Client: My target is a polyketide cyclase from Micromonosporaceae, possibly just one domain of it: MTTAFIPAFTTSAIVERPAPEVWARLTDWPAAPAWMPGVDSVRVEGERLTFRARGRERTGRVEVVEPGRTVVLHSAQGGVSAAYTYTCEPDGDRTRVALTADCRAGGVWRPFGGLLRAAIRRADGGQLAAFKQVVEAG

The starting design is an antibody Fv: VH: QVQLVQSGAEVKKPGASVKVSCKASGYTFTDYWMHWVRQAPGQRLEWMGDIDPNSGDTGYNQKFKGRVTITRDTSASTAYMELSSLRSEDTAVYYCARNNDGEIDSWGQGTLVTVSS VL: DIVMTQSPLSLPVTPGEPASISCRSRQSLVAIGGLTVLAWYLQKPGQSPQLLIYKVSDRASGVPDRFSGSGSGTDFTLKISRVEAEDVGVYYCFQVFEAPATFGGGTKLEIK

The two are predicted to dock like this:
């Protein structure tokens, strides 16, 4: 049964930059294509994001749970919804960033939850490593 | 070896009900969702619904709204599909099929249900 | 309901020659994570359907490599590099994106 959100992956990285800088870079969504593989552009309208990838657009919603600490990207497509929770925790002059990607397979997707989680893991499991590289490069 | 063995052909009158069984063997019945699909003569395959044999949760094609009931008996490793208020348009071969983690790869032999007056 | 349109409806083929079957939707079938549940089935005369391809291009166990699937978004293709007599039957595409899951109308492959 897959009516609840179930984790597809959890990952973390230490970014060698102070937390305010890391948060600013993380939440600079128009710059996210540099660290979100497969995304060509991101347009921001308030809390709504429009992602463009390979000629297709998806919309998402940004929810800042705790400024400077926690932000969630919500996405839905078909009968599937996902939540990407990013956290930033200060670690001296560095920042511990974590990402948990959860998904809920509803309706006709319920028998396919394992495939969905594996696909999300494959597509997005490397985001934080890419983010660290981009932020630390400049 | 995975096998899905269905109950035998049935002849029904309009307004009656039919219950088709699908006995699974060669795997752990409760680990895999089961789908029901039908095929009227000369027509395409049509998805009817599915069941998680572990929890008993079901999903249905709205086309069959209120007429189809999918159940299972875990002690017998058997899924059931019951279609009520039968019409001549329900004449078809009915299949069960196992969902192997996104692959619907094992199908029963099919059960012909003929609805005629 | 998502309608899957197959072409051609009938496909007579000389043994040893290639065959190509198309399946199209009006809307993208790509789900979160880039996943597309698009499968191809063969129903041989008098038999239950058998899975050939799932997730657009993955061959099912035991399926000869002369069968290949490709496509994206709304357009999907099944190819048979060299048709054999045992390939006769009706080919169906199948999709999962939103309820209900649906099959295409079928393509009947025949030996001429």

How does it sit?

Consultant: The structures and binding effects here are all computed, with nothing measured in an assay. I number each chain sequentially, using H: for heavy, L: for light and no prefix for the target.

The Fv gathers around the target's V108–F112 loop. H:W33 lies against R110 and P111, H:W47 against V108, and L:V96 against V108, W109 and F112. CDR-L1 extends the footprint, with L:L35 meeting helix residues L115 and L116, and L:I32 reaching between I120 and the strands around Q77 and A82.

Client: What happens with L:V30->Q + L:F97->H?

Consultant: This mutant is predicted to bind far more weakly, and cannot be placed reliably. L:V30 only grazes R56 and Q77, whereas L:F97 in CDR-L3 covers Q77 and G78 and hydrogen-bonds through its backbone to W109. Smaller, more polar histidine may cover that patch poorly, though either swap could be responsible.

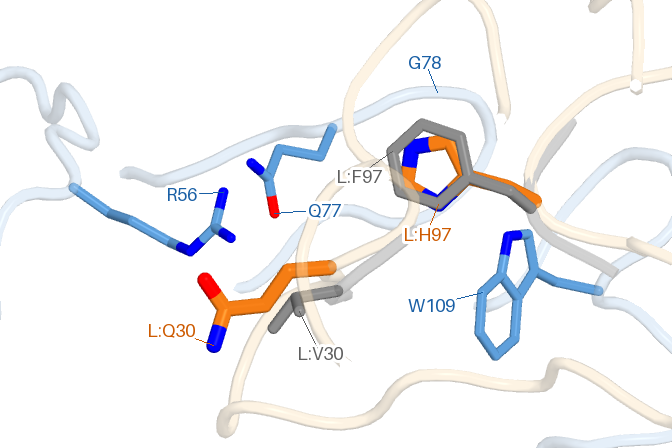
L:V30->Q and L:F97->H near R56, Q77, G78 and W109, with old side chains gray, new ones orange and target residues blue. These views use one predicted model apiece and draw its polar contacts as dashes; some don't hold up in repeat predictions, and the text doesn't count them.

Client: And L:I32->Q + L:V96->T?

Consultant: It is a much poorer predicted binder, with no dependable pose. L:I32 normally nestles among V80, A82 and I120, and L:V96 among V108, W109 and F112. Both swaps bring polar groups into greasy surroundings, plausibly shedding water without finding hydrogen-bond partners.

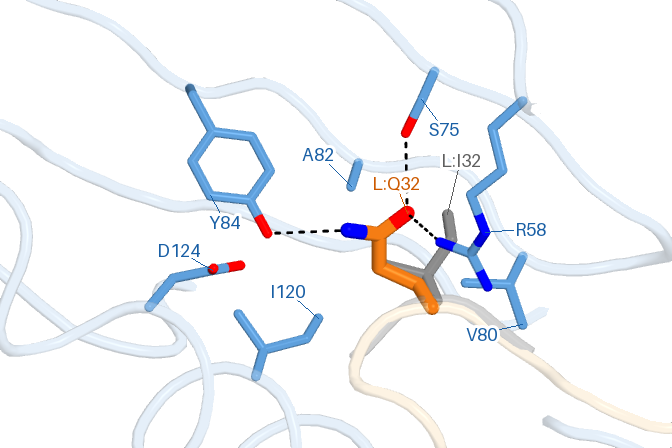
L:I32->Q amid V80, A82, Y84 and I120.

Client: How about H:W33->I + H:D101->W?

Consultant: The pair is predicted to be strongly deleterious, leaving the binding mode uncertain. Isoleucine removes the flat CDR-H1 surface against R110 and P111, while tryptophan adds bulk in CDR-H3, where aspartate just brushes L115. Either might disrupt the fit.

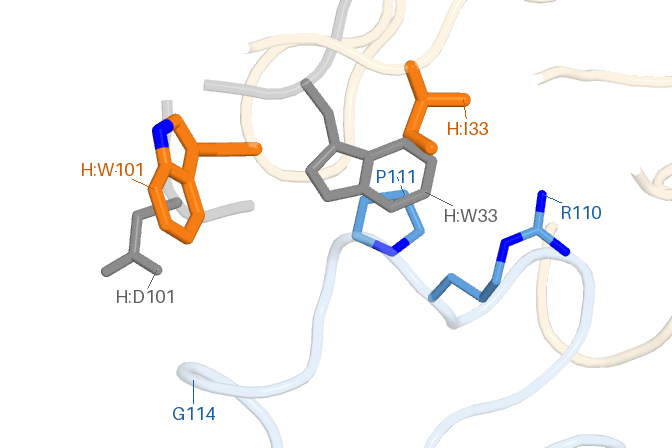
H:W33->I and H:D101->W with R110, P111 and G114.

Client: What about H:D50->M + L:S28->N?

Consultant: That is predicted to bind more weakly. Methionine in CDR-H2 gains contact with V108 and P111, and L:N28 rests against R56 with a backbone hydrogen bond. The added contacts don't explain the decline, but removing a negative charge near R110 might. The starting sequence remains the best design so far.

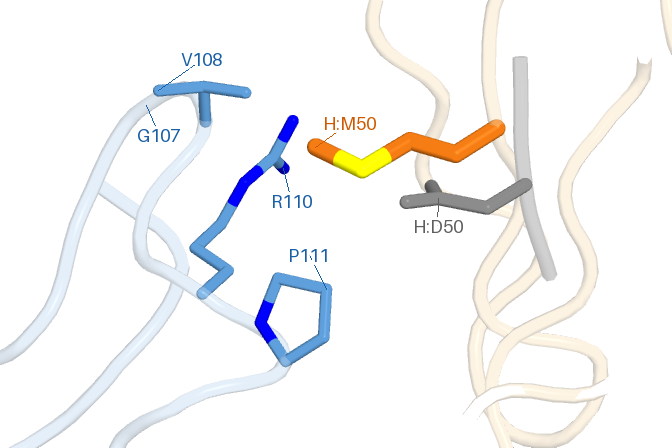
H:D50->M beside V108, R110 and P111.

Client: Take H:W33->F + L:A99->D.

Consultant: This one is predicted to bind more tightly, and both swaps carry forward. Phenylalanine keeps the contacts with R110 and P111, and L:D99 in CDR-L3 sits closer to V108 than alanine does. R110 trades its hydrogen bond to the H:T58 backbone for salt bridges with H:D50 and H:D57, while H:N99 bonds to the P111 backbone. The smaller ring may let R110 reach those acids, though neither swap is isolated.

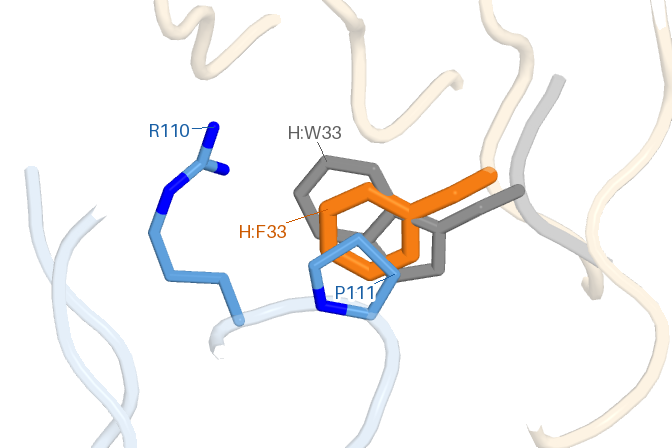
H:W33->F against R110 and P111.

Client: From there, L:G33->Y + L:P100->T?

Consultant: It is a poorer predicted binder than the best design so far. Where glycine in CDR-L1 skims the helix, tyrosine contacts A119, I120, A123, R58 and Y84 and hydrogen-bonds to S75. However, L:I32 loses I120, and L:F97 loses Q77 and its bond to W109. The ring may displace useful neighbors. L:100 stays at the fringe of V108.

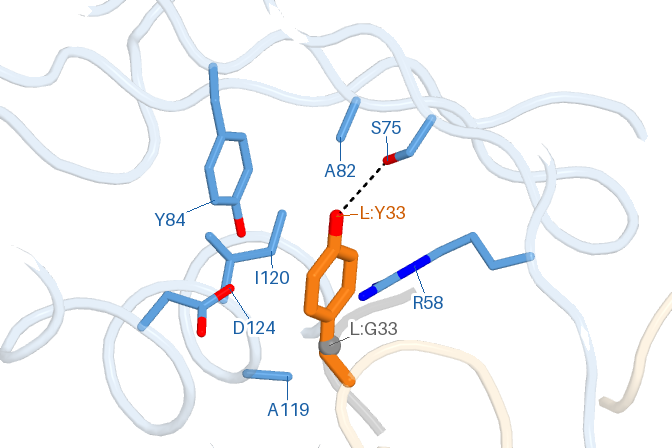
L:G33->Y among R58, S75, Y84, A119 and I120.

Client: What does H:D57->T + L:L35->V do?

Consultant: The mutant is predicted to bind much more weakly, and its placement is unreliable. Threonine cannot keep the H:D57 salt bridge to R110, and valine shortens a side chain spanning W109, L115, L116 and A119. Both losses could matter.

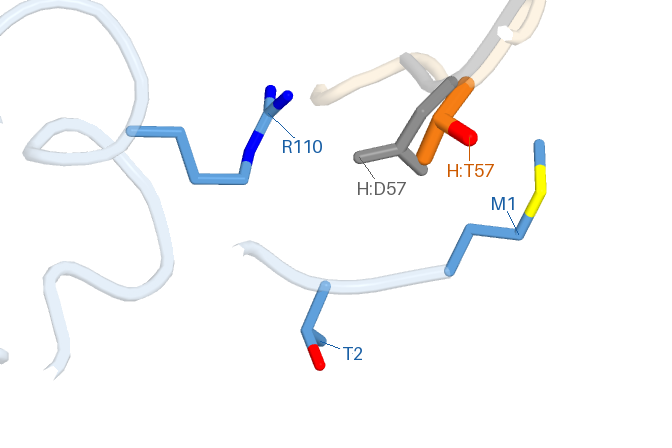
H:D57->T laid onto the earlier design's pose, near M1, T2 and R110.

Client: And H:G102->N + L:V30->E?

Consultant: Together they are predicted to be beneficial, giving a new best design so far. Neither makes much direct contact: H:N102 grazes F112 and L115, and L:E30 grazes Q77. Elsewhere, H:N99 gives up its P111 hydrogen bond but joins H:E103 against F112, and L:F97 gains a backbone bond with G79. The loops may settle better, and glutamate may suit the nearby target arginines, but the credit cannot be divided.

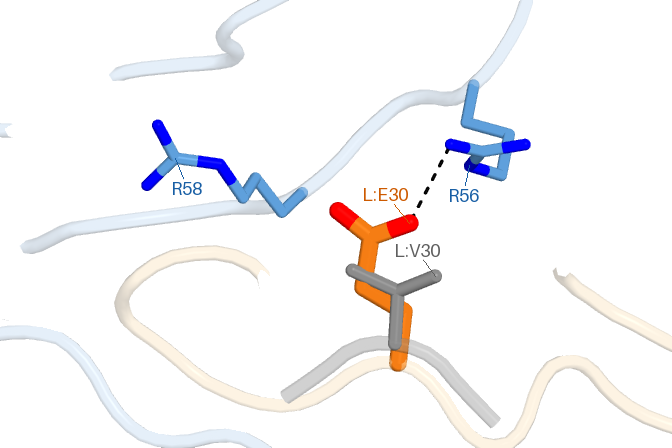
L:V30->E with R56 and R58.

Client: What about L:L35->I alone?

Consultant: It is predicted to be neutral, so leucine stays. Isoleucine keeps W109, L115 and A119 but loses L116, suggesting that this hydrophobic patch tolerates a different shape of the same size.

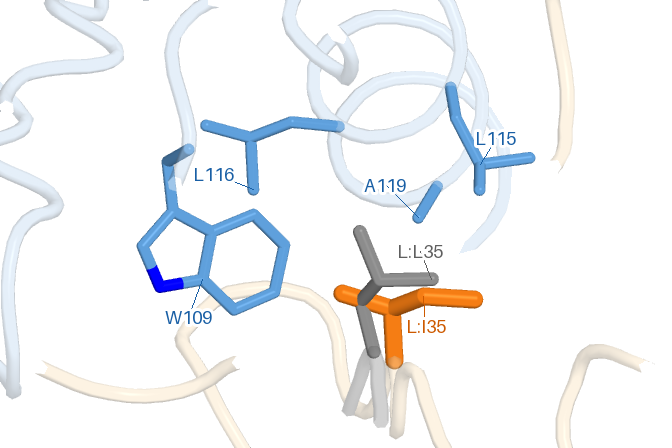
L:L35->I beside W109, L115, L116 and A119.

Client: And H:N100->D?

Consultant: Predicted binding is about the same, and the swap is not kept. Either residue at this CDR-H3 position only brushes P111, so the new charge apparently finds no partner.

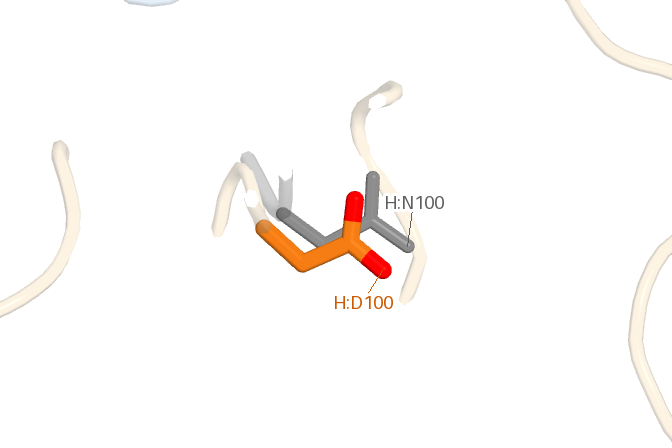
H:N100->D, with no target residue close enough to be drawn.

Client: How does H:F33->R + L:V96->F fare?

Consultant: It is a far poorer predicted binder, with no trustworthy arrangement on the target. Arginine replaces the ring against P111 with a positive charge beside R110. Phenylalanine may overfill the space valine occupies among V108, W109 and F112. Repulsion and crowding are both plausible.

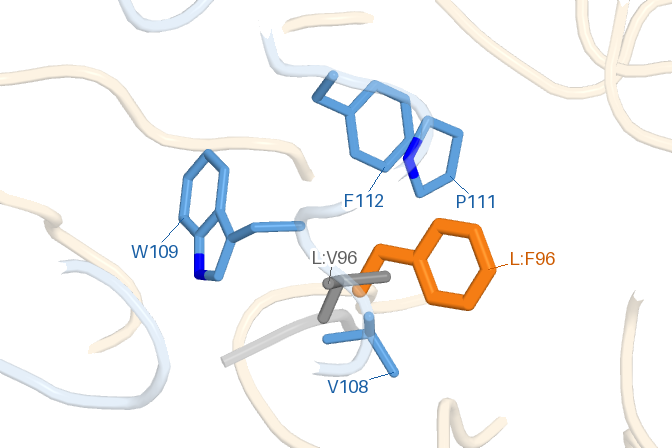
L:V96->F among V108, W109, P111 and F112.

Client: What about L:G33->A?

Consultant: That is predicted to be neutral, and glycine stays. The methyl group turns glancing contacts with A119 and I120 into closer ones. There seems to be room for it, but little to gain.

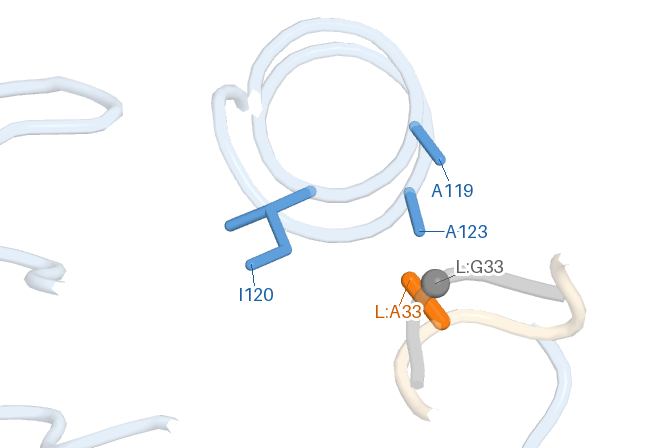
L:G33->A facing A119, I120 and A123.

Client: And H:N102->Y + L:S28->I?

Consultant: This mutant is predicted to bind more weakly. Tyrosine leans more fully on L115, and isoleucine touches R56 as serine does. L:E30 gains a backbone bond to Q77, while L:A101 loses V108. These small shifts offer no clear explanation.

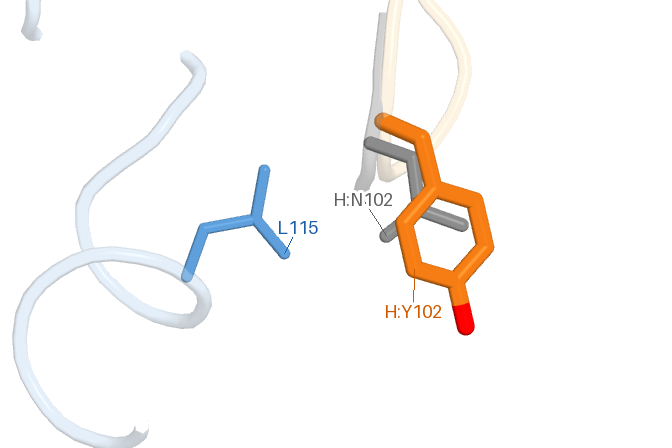
H:N102->Y next to L115.

Client: Take H:F33->Y + L:P100->D.

Consultant: The combination is predicted to be deleterious. Tyrosine retains R110 and P111 and adds a hydrogen bond to R110, while L:D100 stays as peripheral as proline. The light chain's contacts rearrange: L:E30 and L:E98 gain backbone bonds, but L:I32 loses its bond to Q77, and L:F97 loses Q77 and G79. Removing proline might loosen CDR-L3, although the hydroxyl could also contribute.

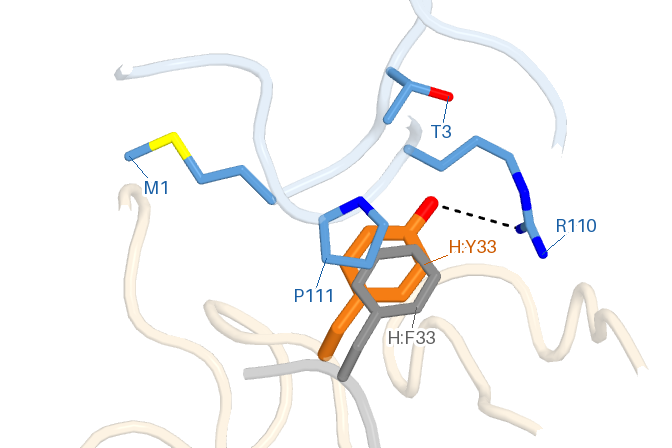
H:F33->Y with R110 and P111.

Client: What about L:E98->Y + L:D99->V?

Consultant: It is predicted to bind far more weakly. Tyrosine turns a marginal position into a contact with G78 and a hydrogen bond to Q77. Valine, however, loses aspartate's close fit with G107 and V108 and its hydrogen bond to the V108 backbone, and L:I32 loses its Q77 bond. Losing that aspartate anchor, or two acids against an arginine-rich surface, may outweigh the gains.

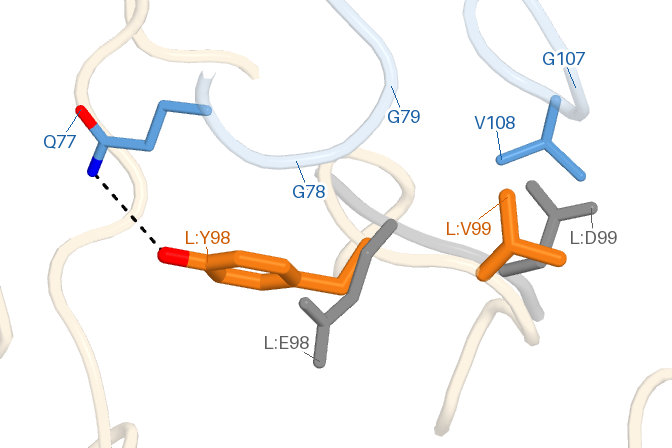
L:E98->Y and L:D99->V along Q77, G78, G79, G107 and V108.

Client: And L:A31->V?

Consultant: This is a better predicted binder and becomes the best design so far. Alanine contacts only W109, whereas valine also reaches Q77 and V80. L:I32 shifts from S75 and A76 toward Y84, L:E98 gains G78, and H:E103 loses F112. As a lone swap it earns the credit, probably by filling a small gap between W109 and the strands.

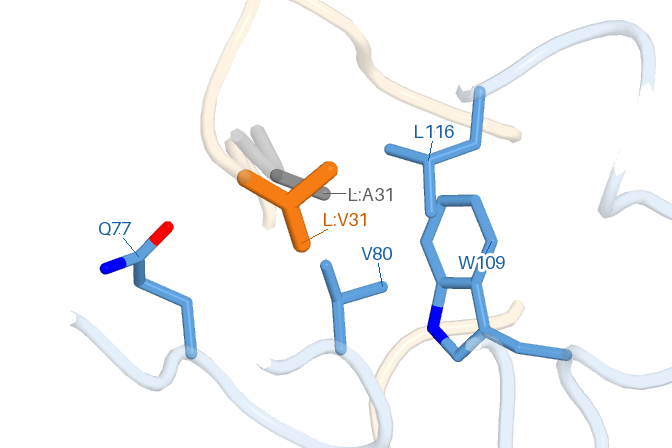
L:A31->V among Q77, V80, W109 and L116.

Client: What does H:F33->Y + L:G33->S give?

Consultant: Binding is predicted to be weaker, so neither swap is kept. Tyrosine contacts R110 and P111 as phenylalanine does. Serine hydrogen-bonds to D124, while L:I32 moves off Y84 toward V80 and S81. Both mutants with H:Y33 fare worse, which casts suspicion on its hydroxyl without isolating it.

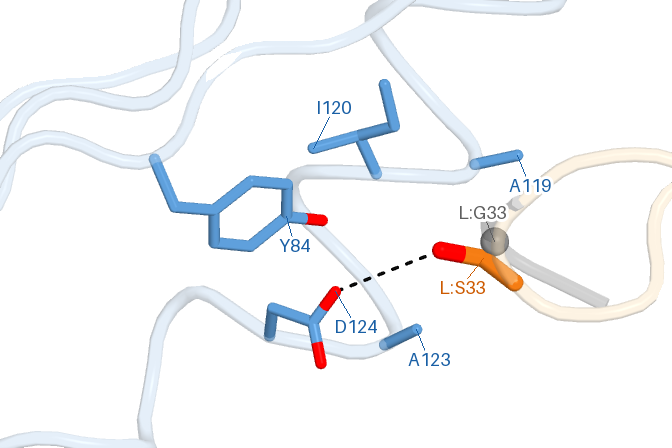
L:G33->S near Y84, A119, I120, A123 and D124.

Client: Which design comes out best overall?

Consultant: The one carrying H:W33->F + H:G102->N + L:V30->E + L:A31->V + L:A99->D: VH: QVQLVQSGAEVKKPGASVKVSCKASGYTFTDYFMHWVRQAPGQRLEWMGDIDPNSGDTGYNQKFKGRVTITRDTSASTAYMELSSLRSEDTAVYYCARNNDNEIDSWGQGTLVTVSS VL: DIVMTQSPLSLPVTPGEPASISCRSRQSLEVIGGLTVLAWYLQKPGQSPQLLIYKVSDRASGVPDRFSGSGSGTDFTLKISRVEAEDVGVYYCFQVFEDPATFGGGTKLEIK

It is predicted to bind far more tightly than the start, with a confidently modelled interface in which L:E30 also forms a salt bridge with R54.

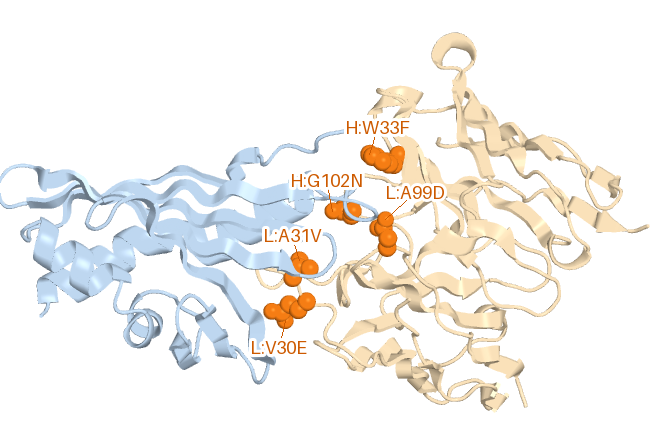
The whole final complex, with the target pale blue, the binder pale orange and side chains that differ from the start as orange spheres.

Client: So what does this target want from a binder?

Consultant: The predictions favor a closely fitted hydrophobic core around V108, W109 and F112, supplied by H:W47, L:V31, L:V37 and L:V96. They favor isoleucine at L:32 between the strands and helix, leucine or isoleucine at L:35, and phenylalanine at L:97 over Q77 and G78. Valine at L:31 is the one gain traced to a single swap.

Around that core, they favor phenylalanine at H:33 against R110 and P111, and acids with definite partners: H:D50 and H:D57 for R110, L:E30 for R54, and L:D99 for the V108 backbone. L:33 seems best kept as glycine or alanine.

They argue against making the core polar, crowding L:96, removing those acids, putting positive charge beside R110 or replacing L:P100, though these warnings all come from paired swaps. Extra contacts from bulky side chains at the rim often come with losses elsewhere and no predicted gain in binding.